# Tuning a nanobody against the Spo0A C-terminal domain

The target, sporulation initiation factor Spo0A C terminal, from Bacillota: MIGLKKRDMKTILKAGAKARGLSLSEFRAEIQENIDNAVNSQDPAVQERFKKYFGNRIPTPEEYIYTITKKTKF

The starting nanobody (VHH): QVQLVESGGGMVQPGGSLRLSCAASGFPFLFFTMSWVRRAPGKGPEWVSVISALLGVTSYADSVEGRFTISRDNAKNTLYLQMNSLKPEDTALYYCARSSRPGGGGIDYWGQGTQVTVSS

Here is the predicted structure of the unmutated complex.
């Protein structure tokens, strides 16, 4: 359900911020930078992985960390 | 406690290949940008390559691009450096490094390093 995924996304984002020793807003900004770098990357392998996970859609920081964390089998 | 343990170094002839590994523990590896840094005899540290947290966006020093490939296995908490077409100038102590910043700067932990020697 959308509500459950949203709650899980917030939980993962908070855990990531804690792991990095950053405030939630700082960590969120860092994730946005990672997304921007991935979108603009000239590396074909990065573009292939990004497209595999998100297609032609640009995810939010919450969607980005949630999707990658779940695919990595944490 | 954070630990970074490099392995896979050795002696090879010019043109040879080596694969370095770095076993990481004591921190959530997935969320950290990781780097390889090398130190040639009598020289200061030289950045070699960086791979971002999460998706693994890579970057390389000009001197190694096209020859070296950085990768990470987040399930095994392991960082790798595949080194092909090795040259005598690649001879150095290679360190696995953890970055406090997304772009690879602010190195806060280093391993003990693994020696790579390229000679005839």
């Amino acid at each position: 359900m959308i509500g459950l995924k949203k709650r899980d996304m917030k939980t993962i984002l908070k855990a990531g911020a804690k792991a990095r020793g950053l405030s939630l807003s700082e960590f969120r900004a860092e994730i946005q930078e990672n997304i921007d770098n991935a979108v603009n990357s000239q590396d074909p392998a990065v573009q292939e992985r990004f497209k595999k996970y998100f297609g032609n859609r640009i995810p939010t920081p919450e969607e980005y960390i949630y999707t990658i964390t779940k695919k990595t089998k944490f | 406690q954070v630990q970074l343990v490099e392995s896979g170094g050795g002696m090879v002839q010019p043109g040879g290949s080596l694969r370095l590994s770095c076993a990481a523990s004591g921190f959530p590896f997935l969320f950290f940008t990781m780097s390889w840094v090398r130190r040639a005899p009598g020289k200061g540290p030289e950045w070699v390559s960086v791979i971002s947290a999460l998706l693994g966006v890579t970057s390389y020093a000009d001197s190694v691009e096209g020859r070296f490939t950085i990768s990470r296995d987040n399930a095994k908490n392991t960082l790798y450096l595949q080194m092909n077409s090795l040259k005598p100038e690649d001879t150095a102590l290679y360190y696995c490094a953890r970055s406090s910043r997304p772009g690879g700067g602010g190195i806060d932990y280093w391993g003990q390093g693994t020696q790579v020697t390229v000679s005839s």

The site is mostly helical, mixing hydrophobic target residues such as Y64, I65 and I68 with charged ones such as R20, E30 and R49. Numbering is sequential along each chain, not an antibody scheme. The binder's CDR1 loop lies by target A19 and R20, CDR2 by R49 and Y64, and CDR3 by R20 and E30.

All structures and outcomes here come from computer prediction, not experiment. Each step swaps binder residues in the baseline, the best design so far, and is compared with it.

## Step 1: G56D and V57S

In CDR2, G56 makes a backbone hydrogen bond to target R49, and V57 touches target A38 and V46. What if they become aspartate and serine?

Predicted binding is reduced, and no reliable pose emerges. The charge or the loss of valine's nonpolar surface may be responsible.

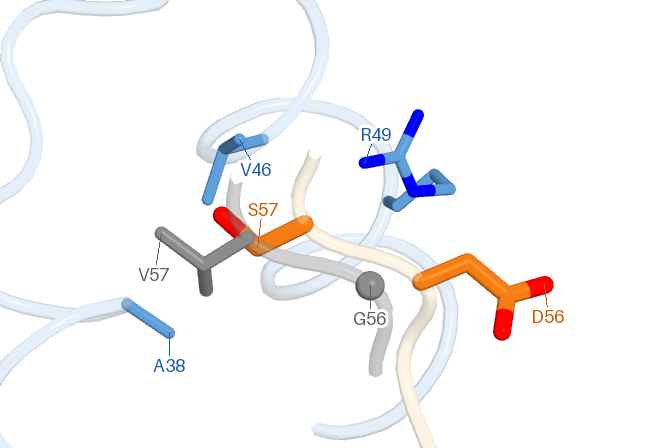
G56D and V57S, with old side chains gray, new ones orange, and target A38, V46 and R49 blue. Only one of the repeated predictions is pictured each time, with dashes for its possible hydrogen bonds; the discussion ignores those that don't recur across predictions.

## Step 2: V57T and P102R

What happens when threonine replaces V57, beside target A38 and V46, and arginine replaces CDR3's P102, against target E30?

Predicted binding is essentially unchanged, so the baseline stays. T57 keeps only the A38 contact, while R102 retains E30 and forms a salt bridge with target E33. An exposed ion pair may add little because water competes for both charges.

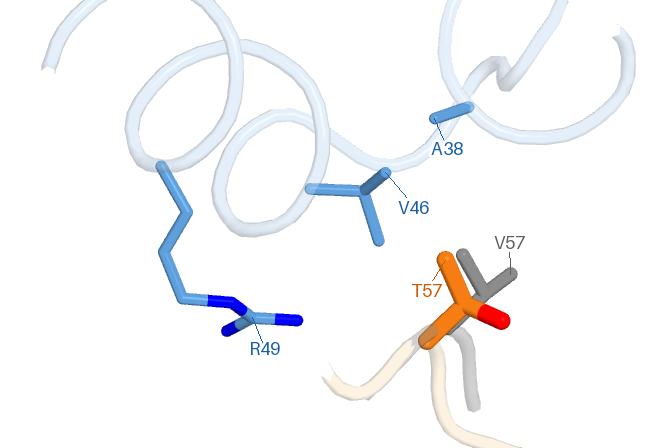
V57T beside target A38, V46 and R49.

## Step 3: F31L and G56E

CDR1's F31 rests against target G16, R20 and I65, with a backbone hydrogen bond to R20. How does leucine fare there, with glutamate replacing G56, the partner of target R49?

The pair reduces predicted binding and leaves the pose uncertain. Leucine may fill less space than the ring, and an acid may not suit position 56 despite the nearby arginine.

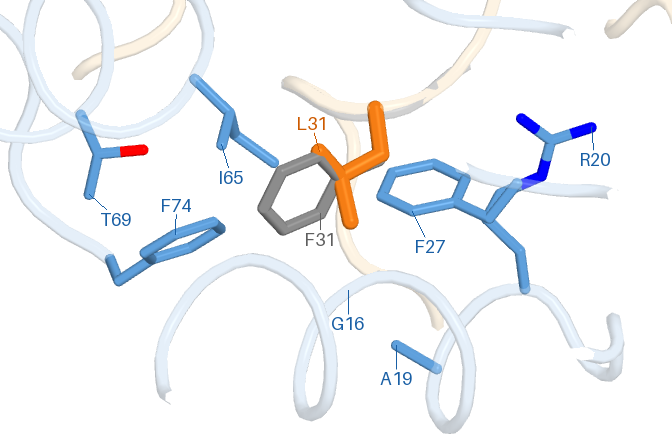
F31L among target G16, R20, F27 and I65.

## Step 4: F31N and V57A

What about asparagine for F31, against target G16, R20 and I65, and alanine for V57, against target A38 and V46?

Predicted binding is greatly reduced, with no dependable pose. Both swaps remove hydrophobic surface, and a small amide is probably a poor substitute for a packed ring.

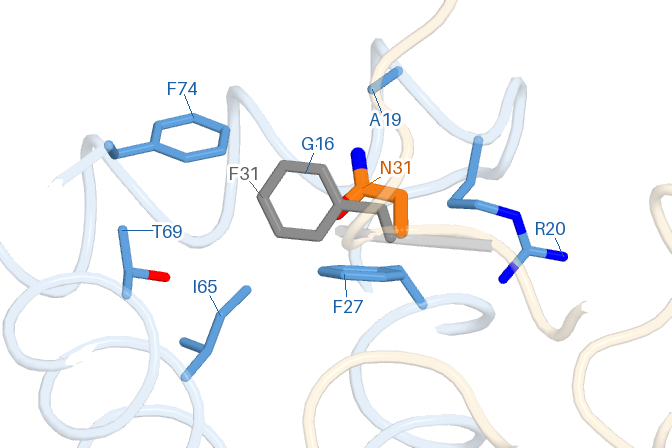
F31N overlaid on the baseline pose, near target G16, R20 and I65.

## Step 5: L55Y and G56E

CDR2's L55 nestles among target F50, Y53, Y64 and I68 and, like G56, has a backbone hydrogen bond to target R49. What do tyrosine and glutamate do here?

They reduce predicted binding, and the binder cannot be placed with confidence. Tyrosine may crowd the hydrophobic patch, though every design with an acid at 56 has lost ground.

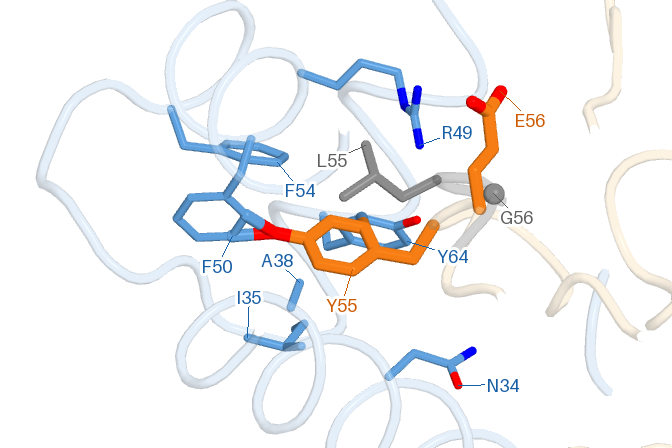
L55Y and G56E near target A38, R49, F50 and Y64.

## Step 6: V57F and S100N

V57 touches target A38 and V46, and CDR3's S100 makes a backbone hydrogen bond to target R20. What comes of phenylalanine and asparagine?

Predicted binding is about unchanged, and neither swap is kept. Both positions hold their contacts, and binder F32 adds target A19. Position 57 seems to have room for a ring without needing one.

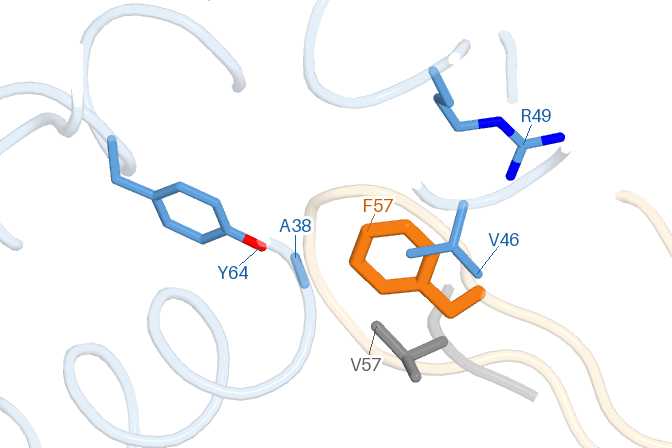
V57F beside target A38, V46, R49 and Y64.

## Step 7: G56W and S100V

G56 and S100 make backbone hydrogen bonds to target R49 and R20, respectively. What if they become tryptophan and valine?

The baseline stands, with predicted binding roughly unchanged. W56 spreads over target A38, V46, R49, F50, Y53, F54, Y64 and I68, and V100 keeps its bond. However, binder L54, L55 and V57 lose packing against target I68, Y53 and A38, respectively, so tryptophan may gain at its neighbours' expense.

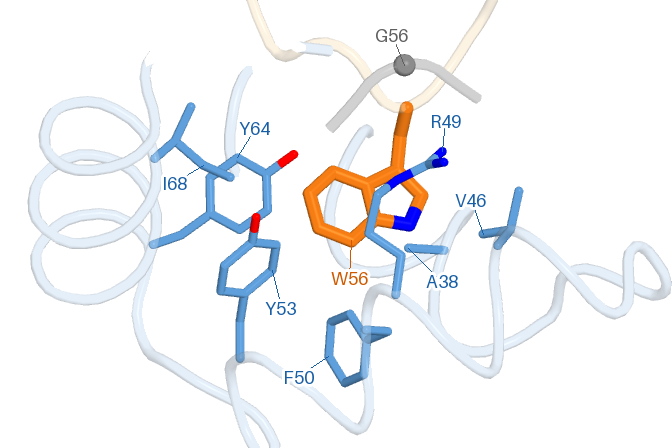
G56W among target R49, F50, Y53, Y64 and I68.

## Step 8: F31L and L55T

F31 lies on target G16, R20 and I65, and L55 on target F50, Y53, Y64 and I68. How do leucine and threonine compare?

Predicted binding is reduced, and the pose is unresolved. Shrinking both side chains probably leaves hydrophobic surface poorly covered.

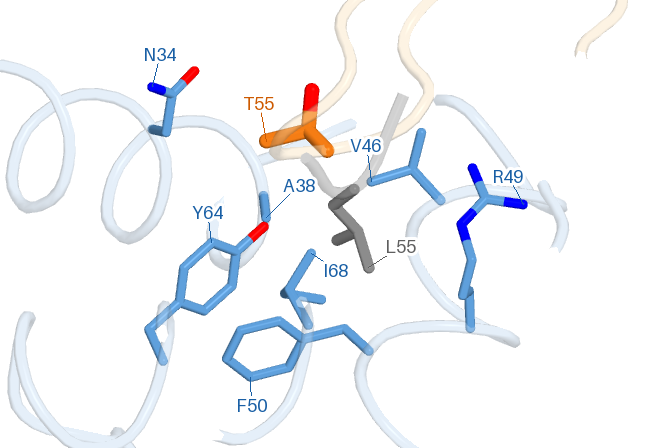
L55T near target R49, F50, Y64 and I68.

## Step 9: P28R and L55T

What if arginine replaces CDR1's P28, which touches target A19, while threonine replaces L55 in the target's patch around Y64?

Again predicted binding is reduced, without a trustworthy pose. L55T is common to this step and the last, which casts suspicion on it without clearing the arginine.

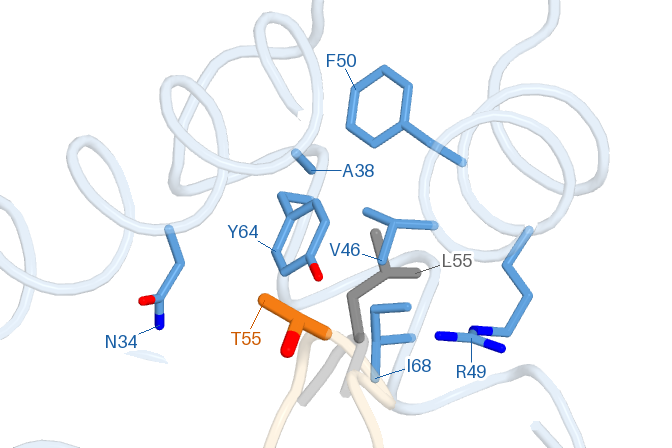
L55T with target A38, F50, Y64 and I68.

## Step 10: L55P and R101N

L55 packs into that same patch and bonds to target R49, while CDR3's R101 only grazes target R20 and E30. What follows from proline and asparagine?

The result is reduced predicted binding and no settled pose. Proline restricts the backbone and lacks leucine's reach, so it may distort CDR2, although R101N could also contribute.

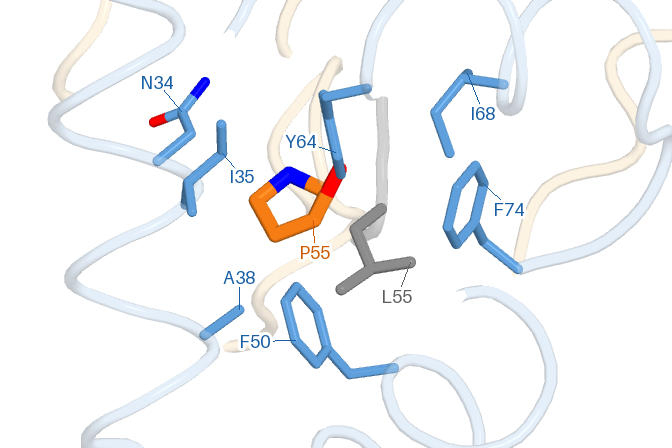
L55P near target A38, F50, Y64 and I68.

## Step 11: P28D and L30I

In CDR1, P28 touches target A19, and L30 just brushes target T69 and T72. What do aspartate and isoleucine bring?

Predicted binding is improved, and both swaps enter the baseline. D28 still meets A19, while I30 packs against T69 and T72. Binder F31 gains target F27 and T69, and binder F32 gains target A19. The loop may sit more snugly, but neither swap can be credited alone.

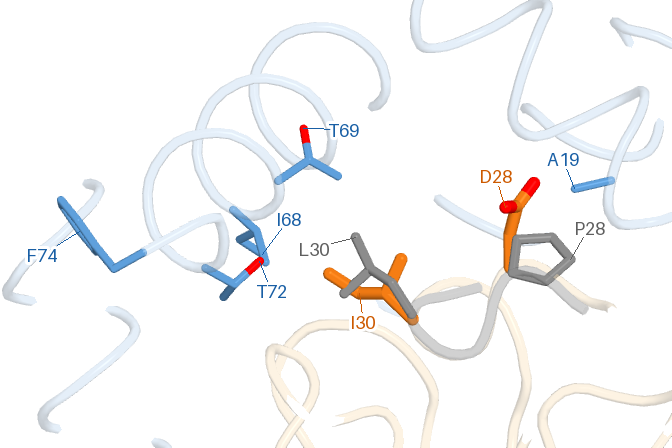
P28D and L30I with target A19, T69 and T72.

## Step 12: G56I and V57N

G56 now only skims target V46 and R49, while V57 rests on target A38 and V46. What happens with isoleucine and asparagine?

Predicted binding is greatly improved, making this the baseline. I56 packs against target R49, F50, Y53, Y64 and I68, with a backbone hydrogen bond to R49. N57 hydrogen-bonds to the backbone of target N34 and A38, and binder T58 bonds to R49. In CDR1, F31 trades target F27 and T69 for I12 and A15, and I30 eases off target T72. The likely benefit is a branched side chain filling the hydrophobic patch, with an amide securing its edge.

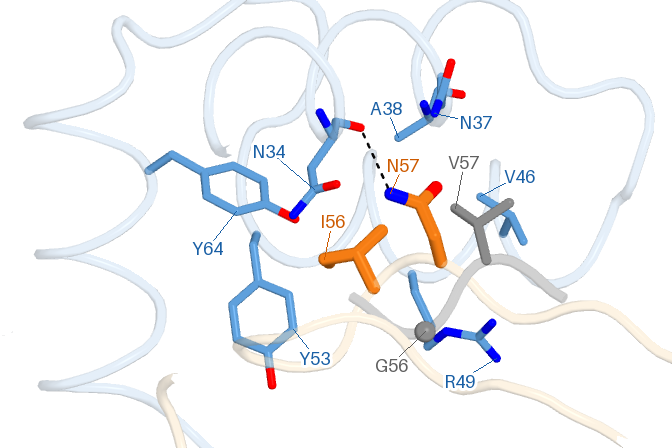
G56I and V57N among target N34, A38, R49, Y53 and Y64.

## Step 13: I56Y and T58W

With I56 in the target's hydrophobic patch and T58 hydrogen-bonded to target R49, how do tyrosine and tryptophan fare?

They sharply reduce predicted binding, and the pose shifts. Y56 keeps its backbone bond and touches target Y53, I68, K71 and F74, but no longer F50 or Y64. W58 merely leans on R49, and binder N57 and F31 lose their hydrogen bonds to the target. Despite new contacts elsewhere, the two rings seem too bulky together for the earlier fit.

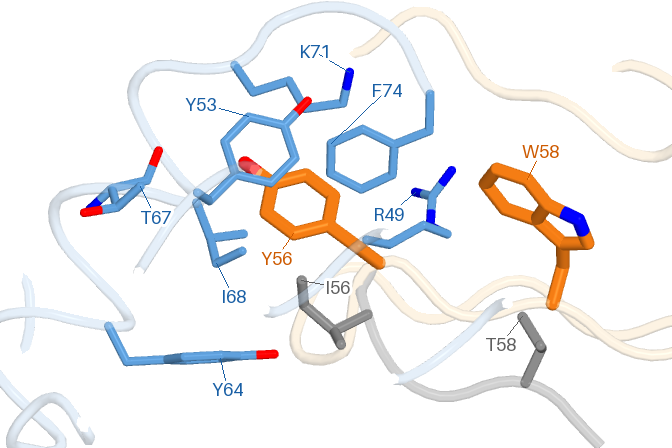
I56Y and T58W near target R49, Y53, I68, K71 and F74.

## Step 14: I30N and I56Q

I30 lightly touches target T69 and T72, and I56 contacts target R49, F50, Y53, Y64 and I68. What if both become amides?

Predicted binding is greatly reduced, and no pose is reliable. Burying glutamine's polar tip in the hydrophobic patch is a plausible cost, though N30 may share the blame.

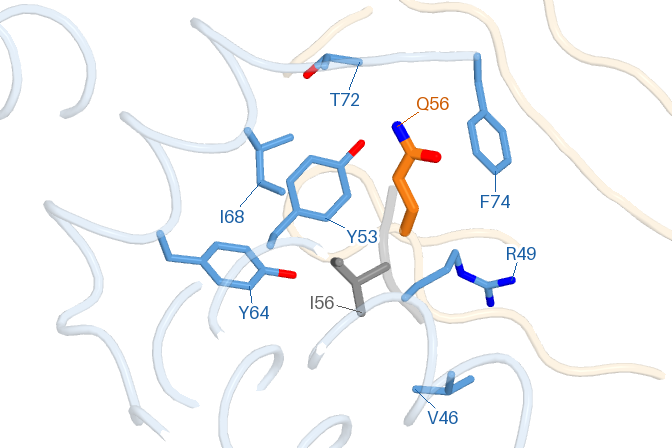
I56Q overlaid on the baseline pose, near target R49, Y53, Y64 and I68.

## Step 15: I30M and R101D

I30 sits at the fringe of target T69 and T72, and R101 scarcely reaches target R20. What do methionine and aspartate change?

Predicted binding is strongly reduced, leaving the pose uncertain. The faint original contacts do not explain this. Repulsion between D101 and target E30 is one possibility, and altered loop shape another.

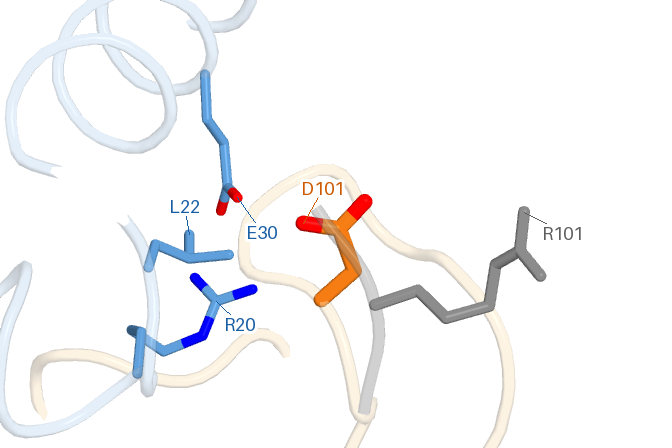
R101D overlaid on the baseline pose, near target R20, L22 and E30.

## Step 16: L54D and L55T

CDR2's L54 lies against target Y64, I65 and I68, while L55 now only grazes target R49, Y53, I68 and T72. What about aspartate and threonine?

A large reduction in predicted binding follows, with no credible pose. Aspartate would bring a charge against nonpolar surface, which is probably costly, and L55T has accompanied losses before.

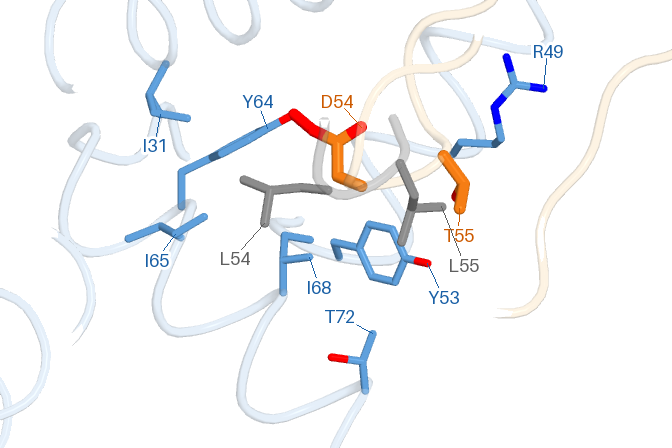
L54D and L55T near target Y53, Y64, I65 and I68.

## Step 17: F32V and L54F

CDR1's F32 covers target A19 and R20, and L54 meets target Y64, I65 and I68. What if the first becomes valine and the second phenylalanine?

Predicted binding is heavily reduced, and the binder's placement is unclear. Valine may be too short to cover A19 and R20, but this step alone cannot separate the swaps.

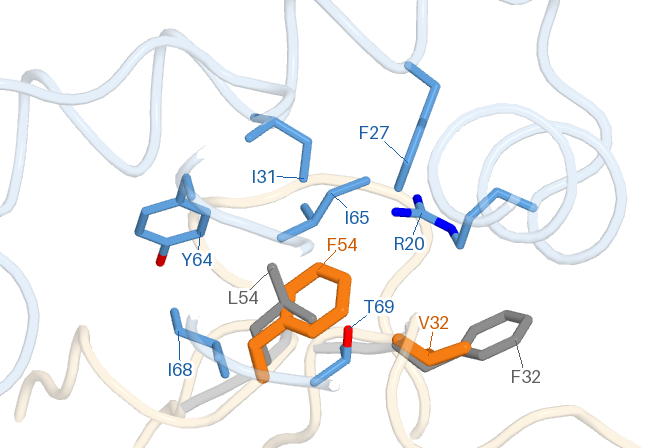
F32V and L54F with target R20, F27, Y64, I65 and I68.

## Step 18: D28P and L54F

What if D28, on target A19, returns to proline while phenylalanine replaces L54 against target Y64, I65 and I68?

Predicted binding is improved, and both swaps are kept. P28 still touches A19. Binder F54 retains leucine's contacts and reaches target F27, while binder L55 regains its backbone bond to target R49 and binder F31 loses target I65. The ring may fill the space more fully, though proline could also help. The preceding loss now points toward F32V.

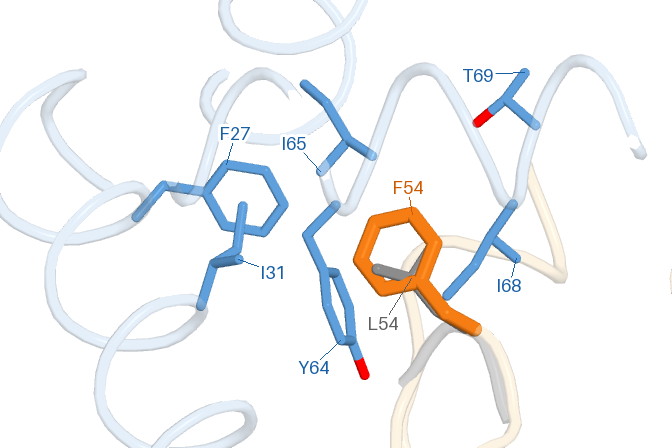
L54F among target F27, I31, Y64, I65 and I68.

## The resulting design

The best design comes from step 18. It carries L30I, L54F, G56I and V57N, its modelled interface is confident, and its predicted binding is greatly improved over the start.

Its sequence: QVQLVESGGGMVQPGGSLRLSCAASGFPFIFFTMSWVRRAPGKGPEWVSVISAFLINTSYADSVEGRFTISRDNAKNTLYLQMNSLKPEDTALYYCARSSRPGGGGIDYWGQGTQVTVSS

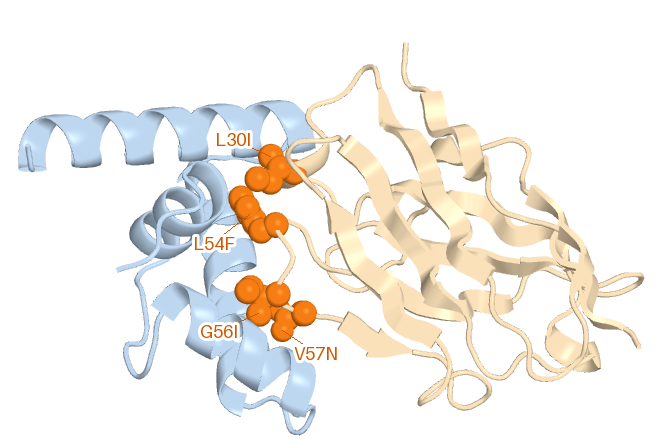
The final complex, with the target pale blue, the binder pale orange, and side chains that differ from the start as orange spheres.

## What does this target want from a binder?

The predictions favor a hydrophobic CDR2 with a polar edge. Phenylalanine at 54, leucine at 55 and isoleucine at 56 together cover target F27, F50, Y53, Y64, I65 and I68. Beside them, asparagine at 57 bonds to the target's backbone and threonine at 58 to target R49.

In CDR1, they favor aromatic rings at 31 and 32 against the target helix running from I12 to R20, with isoleucine at 30 and proline or aspartate at 28. CDR3 positions 100 and 102 appear more tolerant.

They disfavor designs with an acid at 54, an acid or glutamine at 56, large rings at both 56 and 58, smaller residues at 31 or 32, or replacements for L55 or R101. Because every swap came in a pair, these single-position preferences remain inferences.